# A helical minibinder against the copper chaperone PCu(A)C

## The starting design and its interface

The target was the copper chaperone PCu(A)C from Sphingomonas, and the starting design was a helical minibinder of 71 residues. All structures and binding outcomes described here came from computation, not from measurement.

Target sequence: MFRRFLSVALLPLAACTQPPPALSVDKGYIRLNAVPSRPAVAYFTIHGGTSDVTLLSVSTAVSVKSELHESMSSGNMAKMTPIGDFPVRAGSTNVFAPGGKHLMLFDMNPGIKPGRAVKLTFTFSNNQRIDLGVPTIAAGAPAPKE

Starting design: SEEEKKRILRYMKKNFGDYYYMNLEAMKLKKKAKKNPKKRKKIIKELKAIKAQMKEQSPWLGEVHEKHIGI

Structure prediction before any mutation:
């Protein structure tokens, strides 16, 4: 003799609803040059927020000049060209990684040694500035994980 | 051949900017290693770091370094 007790199973609430994407940067690091006085290279990821913006510059107090560049391999030839202003579409993920887009850092302060943290400042068209602290690594060291 | 090396160096200067100068430094270091046996081990370590960095940026740069520098 079974009584009908049908307990309504509560649906698990997805308690972690993500907020709308925000303009942000992460996963940054600087590789120092194996040749002293030649440029260092920075890598990072830029996440678009709710609006389209343009990245106008990436700078740091420890480098005299910085430039965005892109390595391209097409057909039989490879090339490296300046990017200039970089459009960041709303909701996009923009990876600057070895073999692709990167930041060249000219005339690095020679006092910057592997393991030193360096601040990169990202300046966008909406007057927003984002600071990212990044580790520096030696030319022959493996890339940081995360 | 020597003509192929010159063509590659001109291409690198035009299309890879500062990596051309890194390659010139590697060529100088290779000559120095041949002339200086006491410093050879340290110089080979430096050459391997330059090669790794060029290869990281472009497989083409890595191939050029390997074929013309020989580390």
């Amino acid at each position: 003799m079974f009584r009908r007790f049908l307990s309504v199973a509560l649906l698990p609430l997805a308690a972690c609803t993500q907020p709308p994407p925000a303009l942000s940067v992460d996963k940054g690091y600087i590789r120092l040059n194996a040749v002293p006085s030649r440029p260092a290279v920075a890598y990072f990821t830029i996440h678009g927020g709710t609006s389209d913006v343009t990245l106008l510059s990436v700078s740091t107090a420890v480098s005299v000049k910085s430039e965005l560049h892109e390595s391209m391999s097409s057909g039989n030839m490879a090339k490296m060209t300046p990017i200039g202003d970089f459009p960041v579409r709303a909701g996009s993920t923009n990876v600057f990684a070895p073999g692709g887009k990167h930041l060249m850092l000219f005339d690095m302060n020679p006092g910057i040694k592997p393991g030193r943290a360096v601040k990169l400042t990202f300046t966008f068209s909406n007057n927003q500035r984002i600071d990212l602290g990044v580790p520096t690594i030696a030319a022959g060291a493996p890339a940081p994980k995360e | 051949s020597e003509e192929e090396k010159k063509r590659i160096l001109r291409y690198m200067k035009k299309n890879f900017g500062d990596y051309y100068y890194m390659n010139l430094e590697a060529m100088k270091l290779k000559k120095k290693a041949k002339k200086n046996p006491k410093k050879r081990k340290k110089i080979i370590k430096e050459l391997k770091a330059i090669k790794a960095q060029m290869k990281e940026q472009s497989p083409w740069l890595g191939e050029v370094h390997e074929k013309h520098i020989g580390i």

The binder lay across a surface of strands and loops. Its second helix faced the target loop from Asn33 to Pro39, where binder Asp18 formed a salt bridge with target Arg38. Its third helix brought Gln53, Glu56 and Gln57 against a polar patch around target Arg31, Asn33 and Tyr43. Binder Tyr11, Asn15, Phe16, Tyr19 and Trp60 gathered along the target strand carrying Ala78, Lys79 and Met80.

## The two arginines and the Ala34 loop

The first variant combined D18Q in the second helix with E56D in the third. Binder Asp18 had paired with target Arg38 and rested on Pro39, while binder Glu56 had paired with target Arg31, touched Pro98, and hydrogen bonded to Tyr43 and the Gly99 backbone. The variant was predicted to bind far worse than the starting design, and no reliable complex emerged. Glutamine removes a charge and aspartate shortens the reach, so either salt bridge may have suffered.

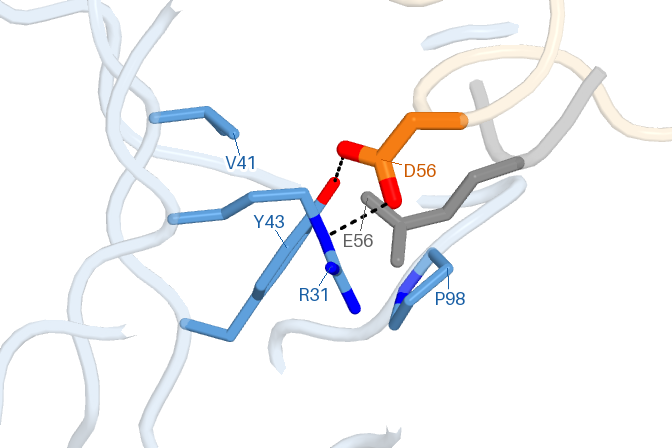
E56D near target Arg31, Val41, Tyr43 and Pro98, with the old side chain gray, the new one orange and target residues blue, as in all close-ups. Each close-up shows one of several predicted models, with close polar atoms joined by dashes; some don't hold up in repeat predictions, and the text doesn't count them.

E46V replaced a third-helix glutamate that had no consistent contact with the target. Predicted affinity was much higher, and this became the best design so far. Val46 only grazed target Ala34. Binder Gln53 gained packing on target Ala139, while binder Ile50 and Gln57 lost their packing on target Ala34 and His102, respectively. A small nonpolar group may suit the edge of this loop better than a carboxylate, though so light a contact hardly explains the size of the gain.

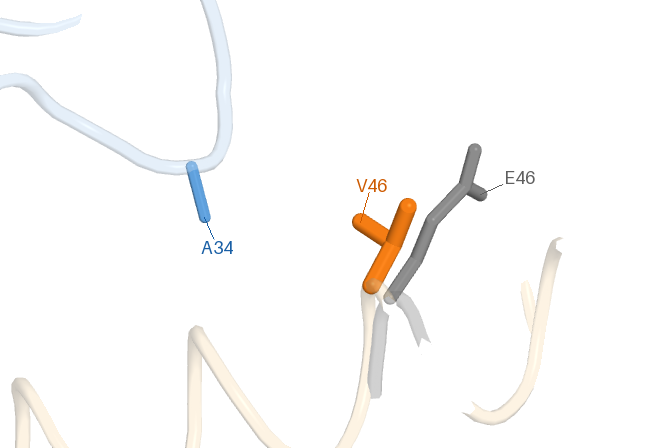
E46V beside target Ala34.

With Val46 carried forward, D18Y was paired with Q53R. Binder Asp18 had held target Arg38, and third-helix Gln53 had lain against target Asn33 and Ala139 while hydrogen bonding to the Ala34 backbone. The pair underperformed badly in silico, leaving the binder without a dependable placement. Tyrosine cannot form the salt bridge, and arginine would bring positive charge close to target Arg31. Either could have been responsible.

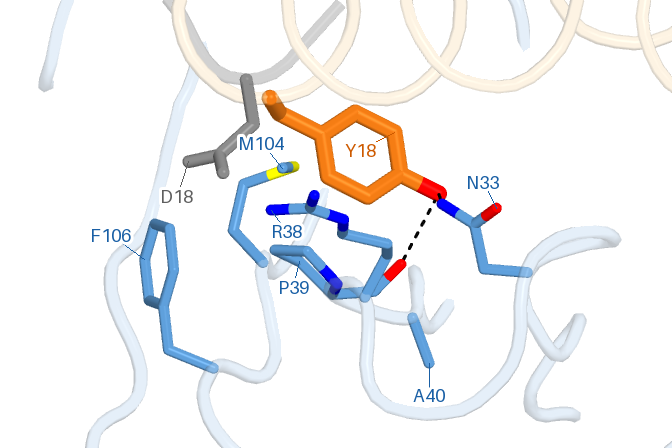
D18Y among target Asn33, Arg38, Pro39, Ala40, Met104 and Phe106.

## The Met80 strand and the Arg38 loop

F16L altered the loop between the binder's first two helices, where phenylalanine had covered target Ala78, Lys79 and Met80. Predicted affinity was essentially unchanged, and the mutation was not kept. Leu16 still reached Ala78 and Lys79 but not Met80. Binder Tyr11 and Trp60 picked up target Met77 and Asn76, respectively, and a hydrogen bond to the target Gly99 backbone passed from binder Glu56 to Gln57. The site apparently did not require an aromatic ring.

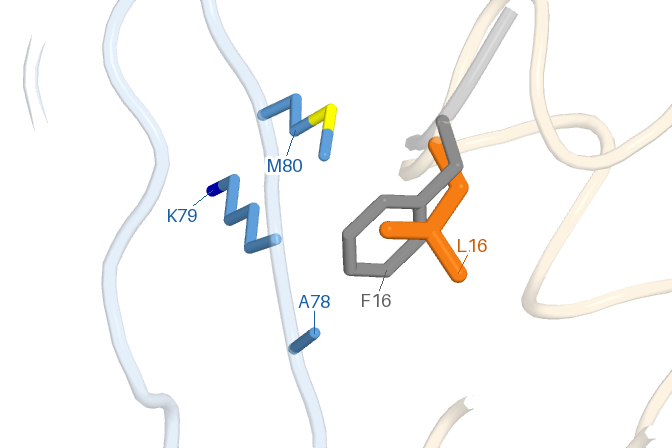
F16L against target Ala78, Lys79 and Met80.

Another variant joined Y21D to Q53R. Second-helix Tyr21 had leaned on target Arg38, and binder Gln53 had bonded to the target Ala34 backbone between Asn33 and Ala139. This combination was computed to be strongly unfavorable and gave no trustworthy pose. Both variants containing Arg53 had now fared poorly, consistent with repulsion from target Arg31, although each carried another mutation.

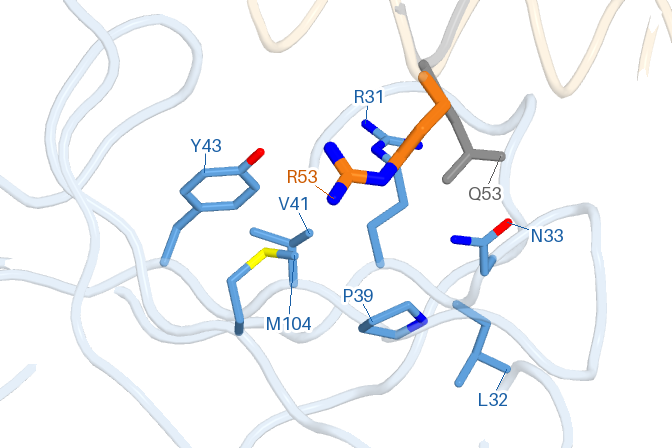
Q53R, with the variant superimposed on the earlier design's pose, near target Arg31, Leu32, Asn33, Pro39, Val41, Tyr43 and Met104.

D18F and Y19M changed neighbors in the second helix. Binder Asp18 had engaged target Arg38 and Pro39, and binder Tyr19 had packed against the target's methionine surface at Met80. Binding was predicted to be far worse, with the binder's position left uncertain. The added nonpolar bulk at position 18 presumably could not replace the charge pair, and a flexible methionine may have covered Met80 less well than a ring.

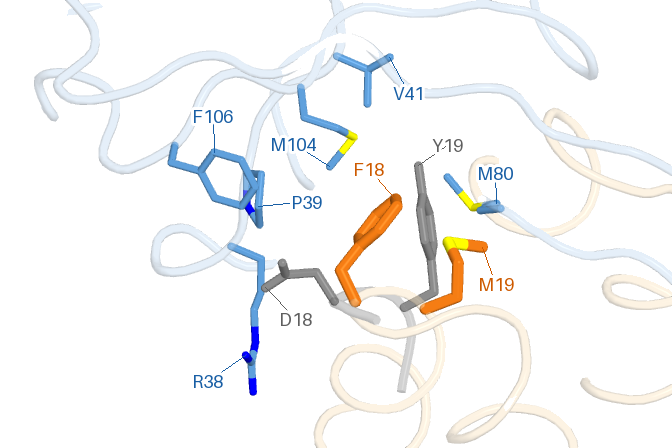
D18F and Y19M with target Arg38, Pro39, Val41, Met80, Met104 and Phe106.

D18G and E25D came next, removing the binder's partner for target Arg38 and shortening a second-helix glutamate that had touched target Val35. The variant fell far below the best design so far in predicted affinity. Gly18 made no lasting contact. Asp25 stayed on Val35 and formed its own salt bridge with Arg38, and binder Val46 settled onto target Ala34. A charge pair from farther along the helix thus seemed a poor substitute, though glycine may also have destabilized the helix.

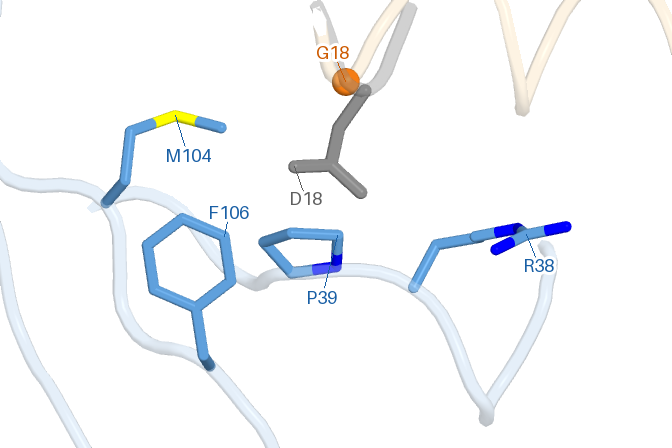
D18G near target Arg38, Pro39, Met104 and Phe106.

## The Tyr43 patch and the Ala78 strand

F16I and E56V were introduced together. Binder Phe16 had spanned target Ala78 to Met80, and binder Glu56 had linked target Arg31, Tyr43, Pro98 and Gly99. In silico, the variant underperformed by a wide margin. Ile16 kept Lys79 and Met80, but Val56 merely packed on Arg31, without the salt bridge or hydrogen bonds. Among other shifts, binder Gln57 lost its hydrogen bonds to target Tyr43 and Ser71. The loss of this polar network was the likelier cause, although Ile16 was never tested alone.

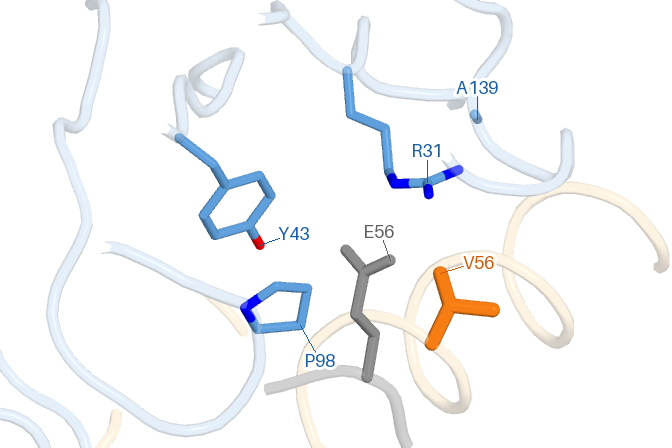
E56V with target Arg31, Tyr43, Pro98 and Ala139.

Y11F was combined with Y21D. First-helix Tyr11 had hydrogen bonded to the backbone of target Ala78, and binder Tyr21 had rested on target Arg38. Predicted affinity was much lower. Phe11, lacking the hydroxyl, only packed on Ala78. Asp21 remained against Arg38 and added a salt bridge, and binder Ser58 gained a hydrogen bond to target Ser73. These new polar contacts apparently did not make up for losing the hydroxyl at position 11, the ring at position 21, or both.

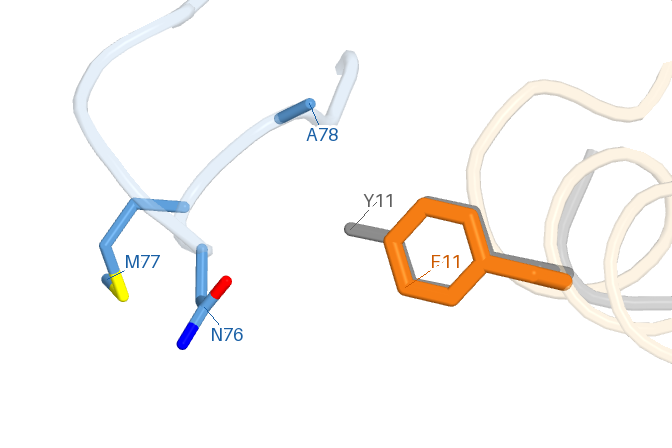
Y11F beside target Asn76, Met77 and Ala78.

F16L returned alongside G17Y. Binder Phe16 had covered target Ala78, Lys79 and Met80, whereas Gly17, at the start of the second helix, had made no steady contact. This variant was predicted to bind better and became the best design so far. Leu16 packed on Ala78 and Met80, and Tyr17 brushed target Arg38. Binder Asp18 gained packing on target Arg38, Tyr21 on target Val35 and Tyr11 on target Met77, while binder Asn15 let go of target Lys79 and Met80. Because F16L alone had been neutral, the gain probably came from Tyr17 or the pairing, perhaps through a firmer helix seated more closely on the loop.

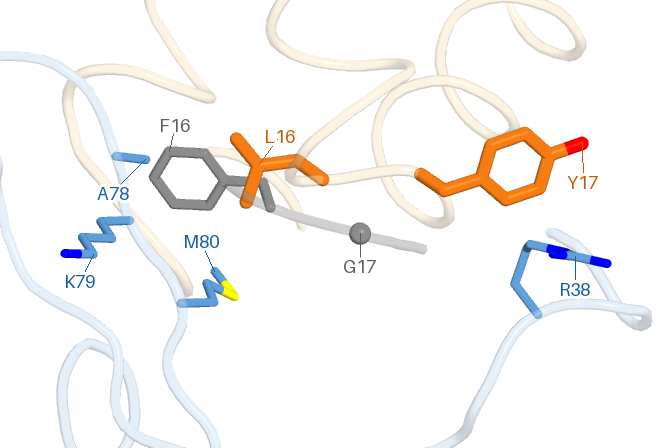
F16L and G17Y with target Arg38, Ala78, Lys79 and Met80.

On this new background, Y11R and V46K added positive charges. Binder Tyr11 had packed on target Met77 and bonded to the Ala78 backbone, and binder Val46 had lightly touched target Ala34. The change was computed to be highly unfavorable, and no convincing binding mode was found. Arginine may not have reproduced the tyrosine's geometry, and lysine restored a long, charged side chain where valine had done better than glutamate. Their effects could not be separated.

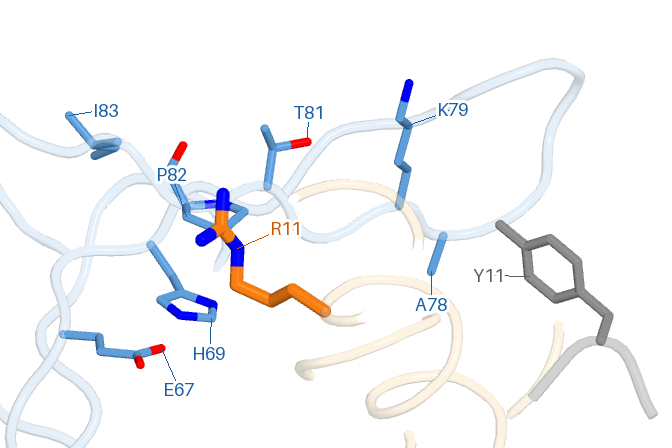
Y11R, with the variant overlaid on the earlier design's pose, near target Glu67, His69, Ala78, Lys79, Thr81, Pro82 and Ile83.

## Around the Asn33 to Pro39 loop

Y17Q and Q53W replaced the binder tyrosine that skimmed target Arg38 and the glutamine that contacted target Asn33, Ala34 and Ala139. The variant was predicted to bind worse. Gln17 had no stable contact. Trp53 spread over target Arg31, Asn33, Val41 and Ala139 but lacked the hydrogen bond to the Ala34 backbone. Binder Asp18 and Tyr21 also lost the packing that had arrived with Tyr17. Broader coverage at position 53 seemingly did not offset these losses.

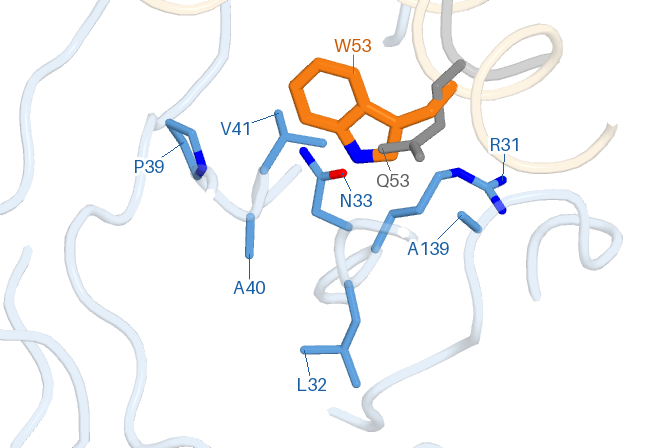
Q53W among target Arg31, Leu32, Asn33, Pro39, Ala40, Val41 and Ala139.

Y21F removed the hydroxyl from the binder ring lying on target Val35 and Arg38. Predicted affinity stayed about level, so tyrosine was retained. Phe21 made the same contacts, suggesting that the ring did the work here and the hydroxyl was dispensable.

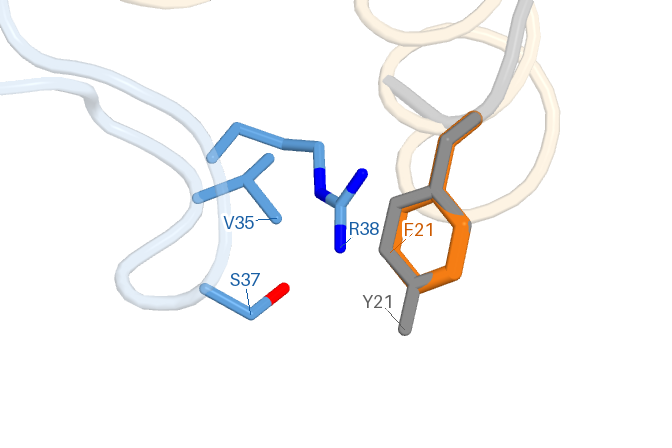
Y21F against target Val35, Ser37 and Arg38.

D18N and I50V were both conservative in shape. Binder Asp18 had paired with target Arg38 and packed on Pro39, and third-helix Ile50 had packed on target Val35. Together they underperformed in silico. Asn18 lost the salt bridge and touched target Met104 instead, while Val50 only just reached target Ala34 and Val35. Binder Tyr21 and Met22 lost contacts with the same loop, although binder Asn15 regained target Lys79 and Met80. Less charge and less bulk may both have loosened the hold on the loop.

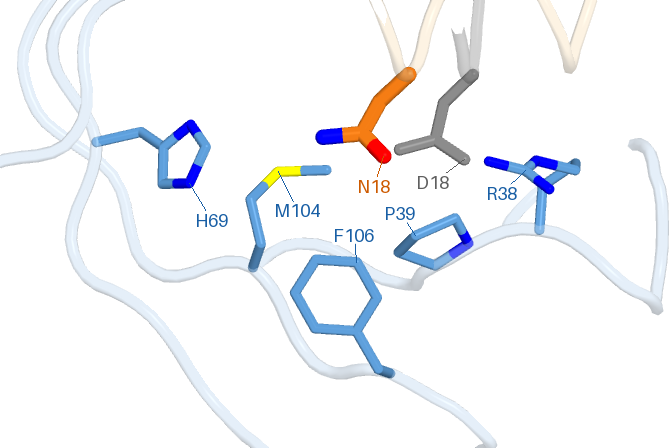
D18N near target Arg38, Pro39, His69, Met104 and Phe106.

## The binder's helices and the Met80 surface

M12L in the first helix and N23H in the second changed binder residues with no regular target contact. The pair outperformed the best design so far in silico and took its place. Neither new side chain engaged the target, and binder Gln57 lost its hydrogen bond to target Ser71. The contacts did not explain the improvement, which may have come from within the binder's own fold.

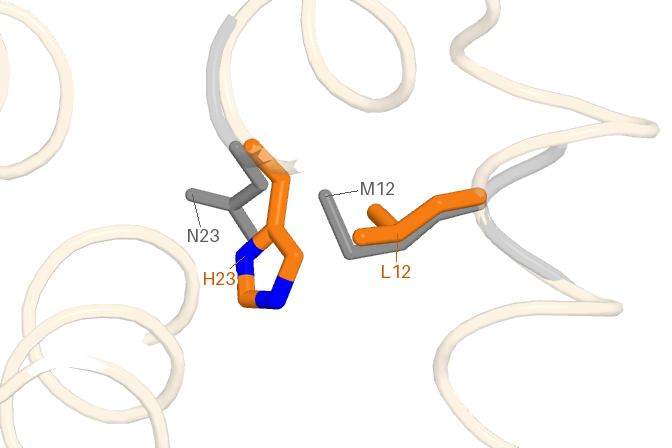
M12L and N23H, with no target residue close enough to be drawn.

Y19G was then paired with S58N. Binder Tyr19 had packed on target Met80, and Ser58, in the loop after the third helix, had glanced against target Ala78. Predicted affinity dropped steeply, and the complex could not be modelled with confidence. Glycine removes the ring and tends to weaken helices, making it the more plausible cause, though Asn58 could have contributed.

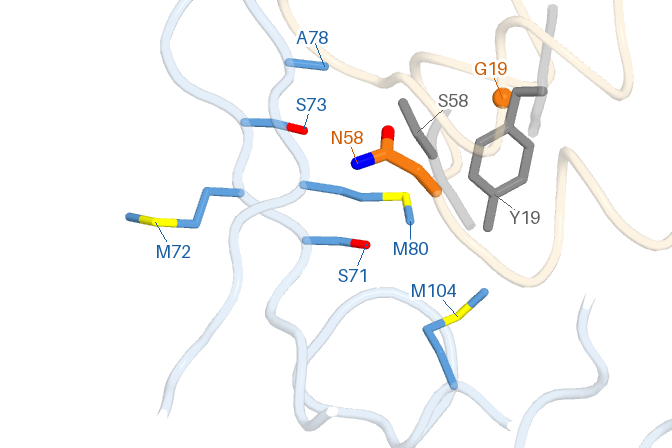
S58N and Y19G near target Ser71, Met72, Ser73, Ala78, Met80 and Met104.

## What the target asks of a binder

The best design overall carried M12L, F16L, G17Y, N23H and E46V. It had a confidently modelled interface and was predicted to bind far better than the starting design.

Final design: SEEEKKRILRYLKKNLYDYYYMHLEAMKLKKKAKKNPKKRKKIIKVLKAIKAQMKEQSPWLGEVHEKHIGI

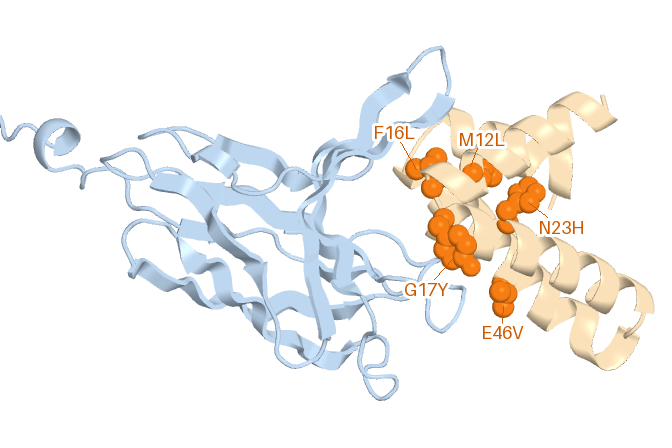
The final complex, with the target pale blue, the binder pale orange and side chains that differ from the start shown as orange spheres.

The predictions favored acidic partners for the target's arginines: binder Asp18 for Arg38, and binder Glu56 for Arg31 and nearby Tyr43. They also favored hydrogen bonds to the target backbone, from binder Tyr11 to Ala78 and from binder Gln53 to Ala34. Binder Gln57 supplied a further hydrogen bond to target Tyr43 in the final model.

Around these polar contacts, the models preferred nonpolar packing. Binder Leu16, Tyr19, Trp60 and Leu61 covered the target's Ala78 and Met80 strand, with phenylalanine also acceptable at position 16. Binder Met22, Ile50 and a tyrosine or phenylalanine at position 21 covered target Val35. Valine at binder position 46 gave the clearest single gain, and Tyr17 and the Leu12 and His23 pair were part of further gains despite little or no direct contact.

The predictions argued against neutralizing binder Asp18, shortening Glu56, replacing Tyr11 or Tyr19, and placing arginine or tryptophan at position 53. New salt bridges to target Arg38 from binder positions 21 or 25 did not rescue the variants that formed them. All of these cautions came from paired mutations, so they are firmest where the pattern recurred, above all at Asp18.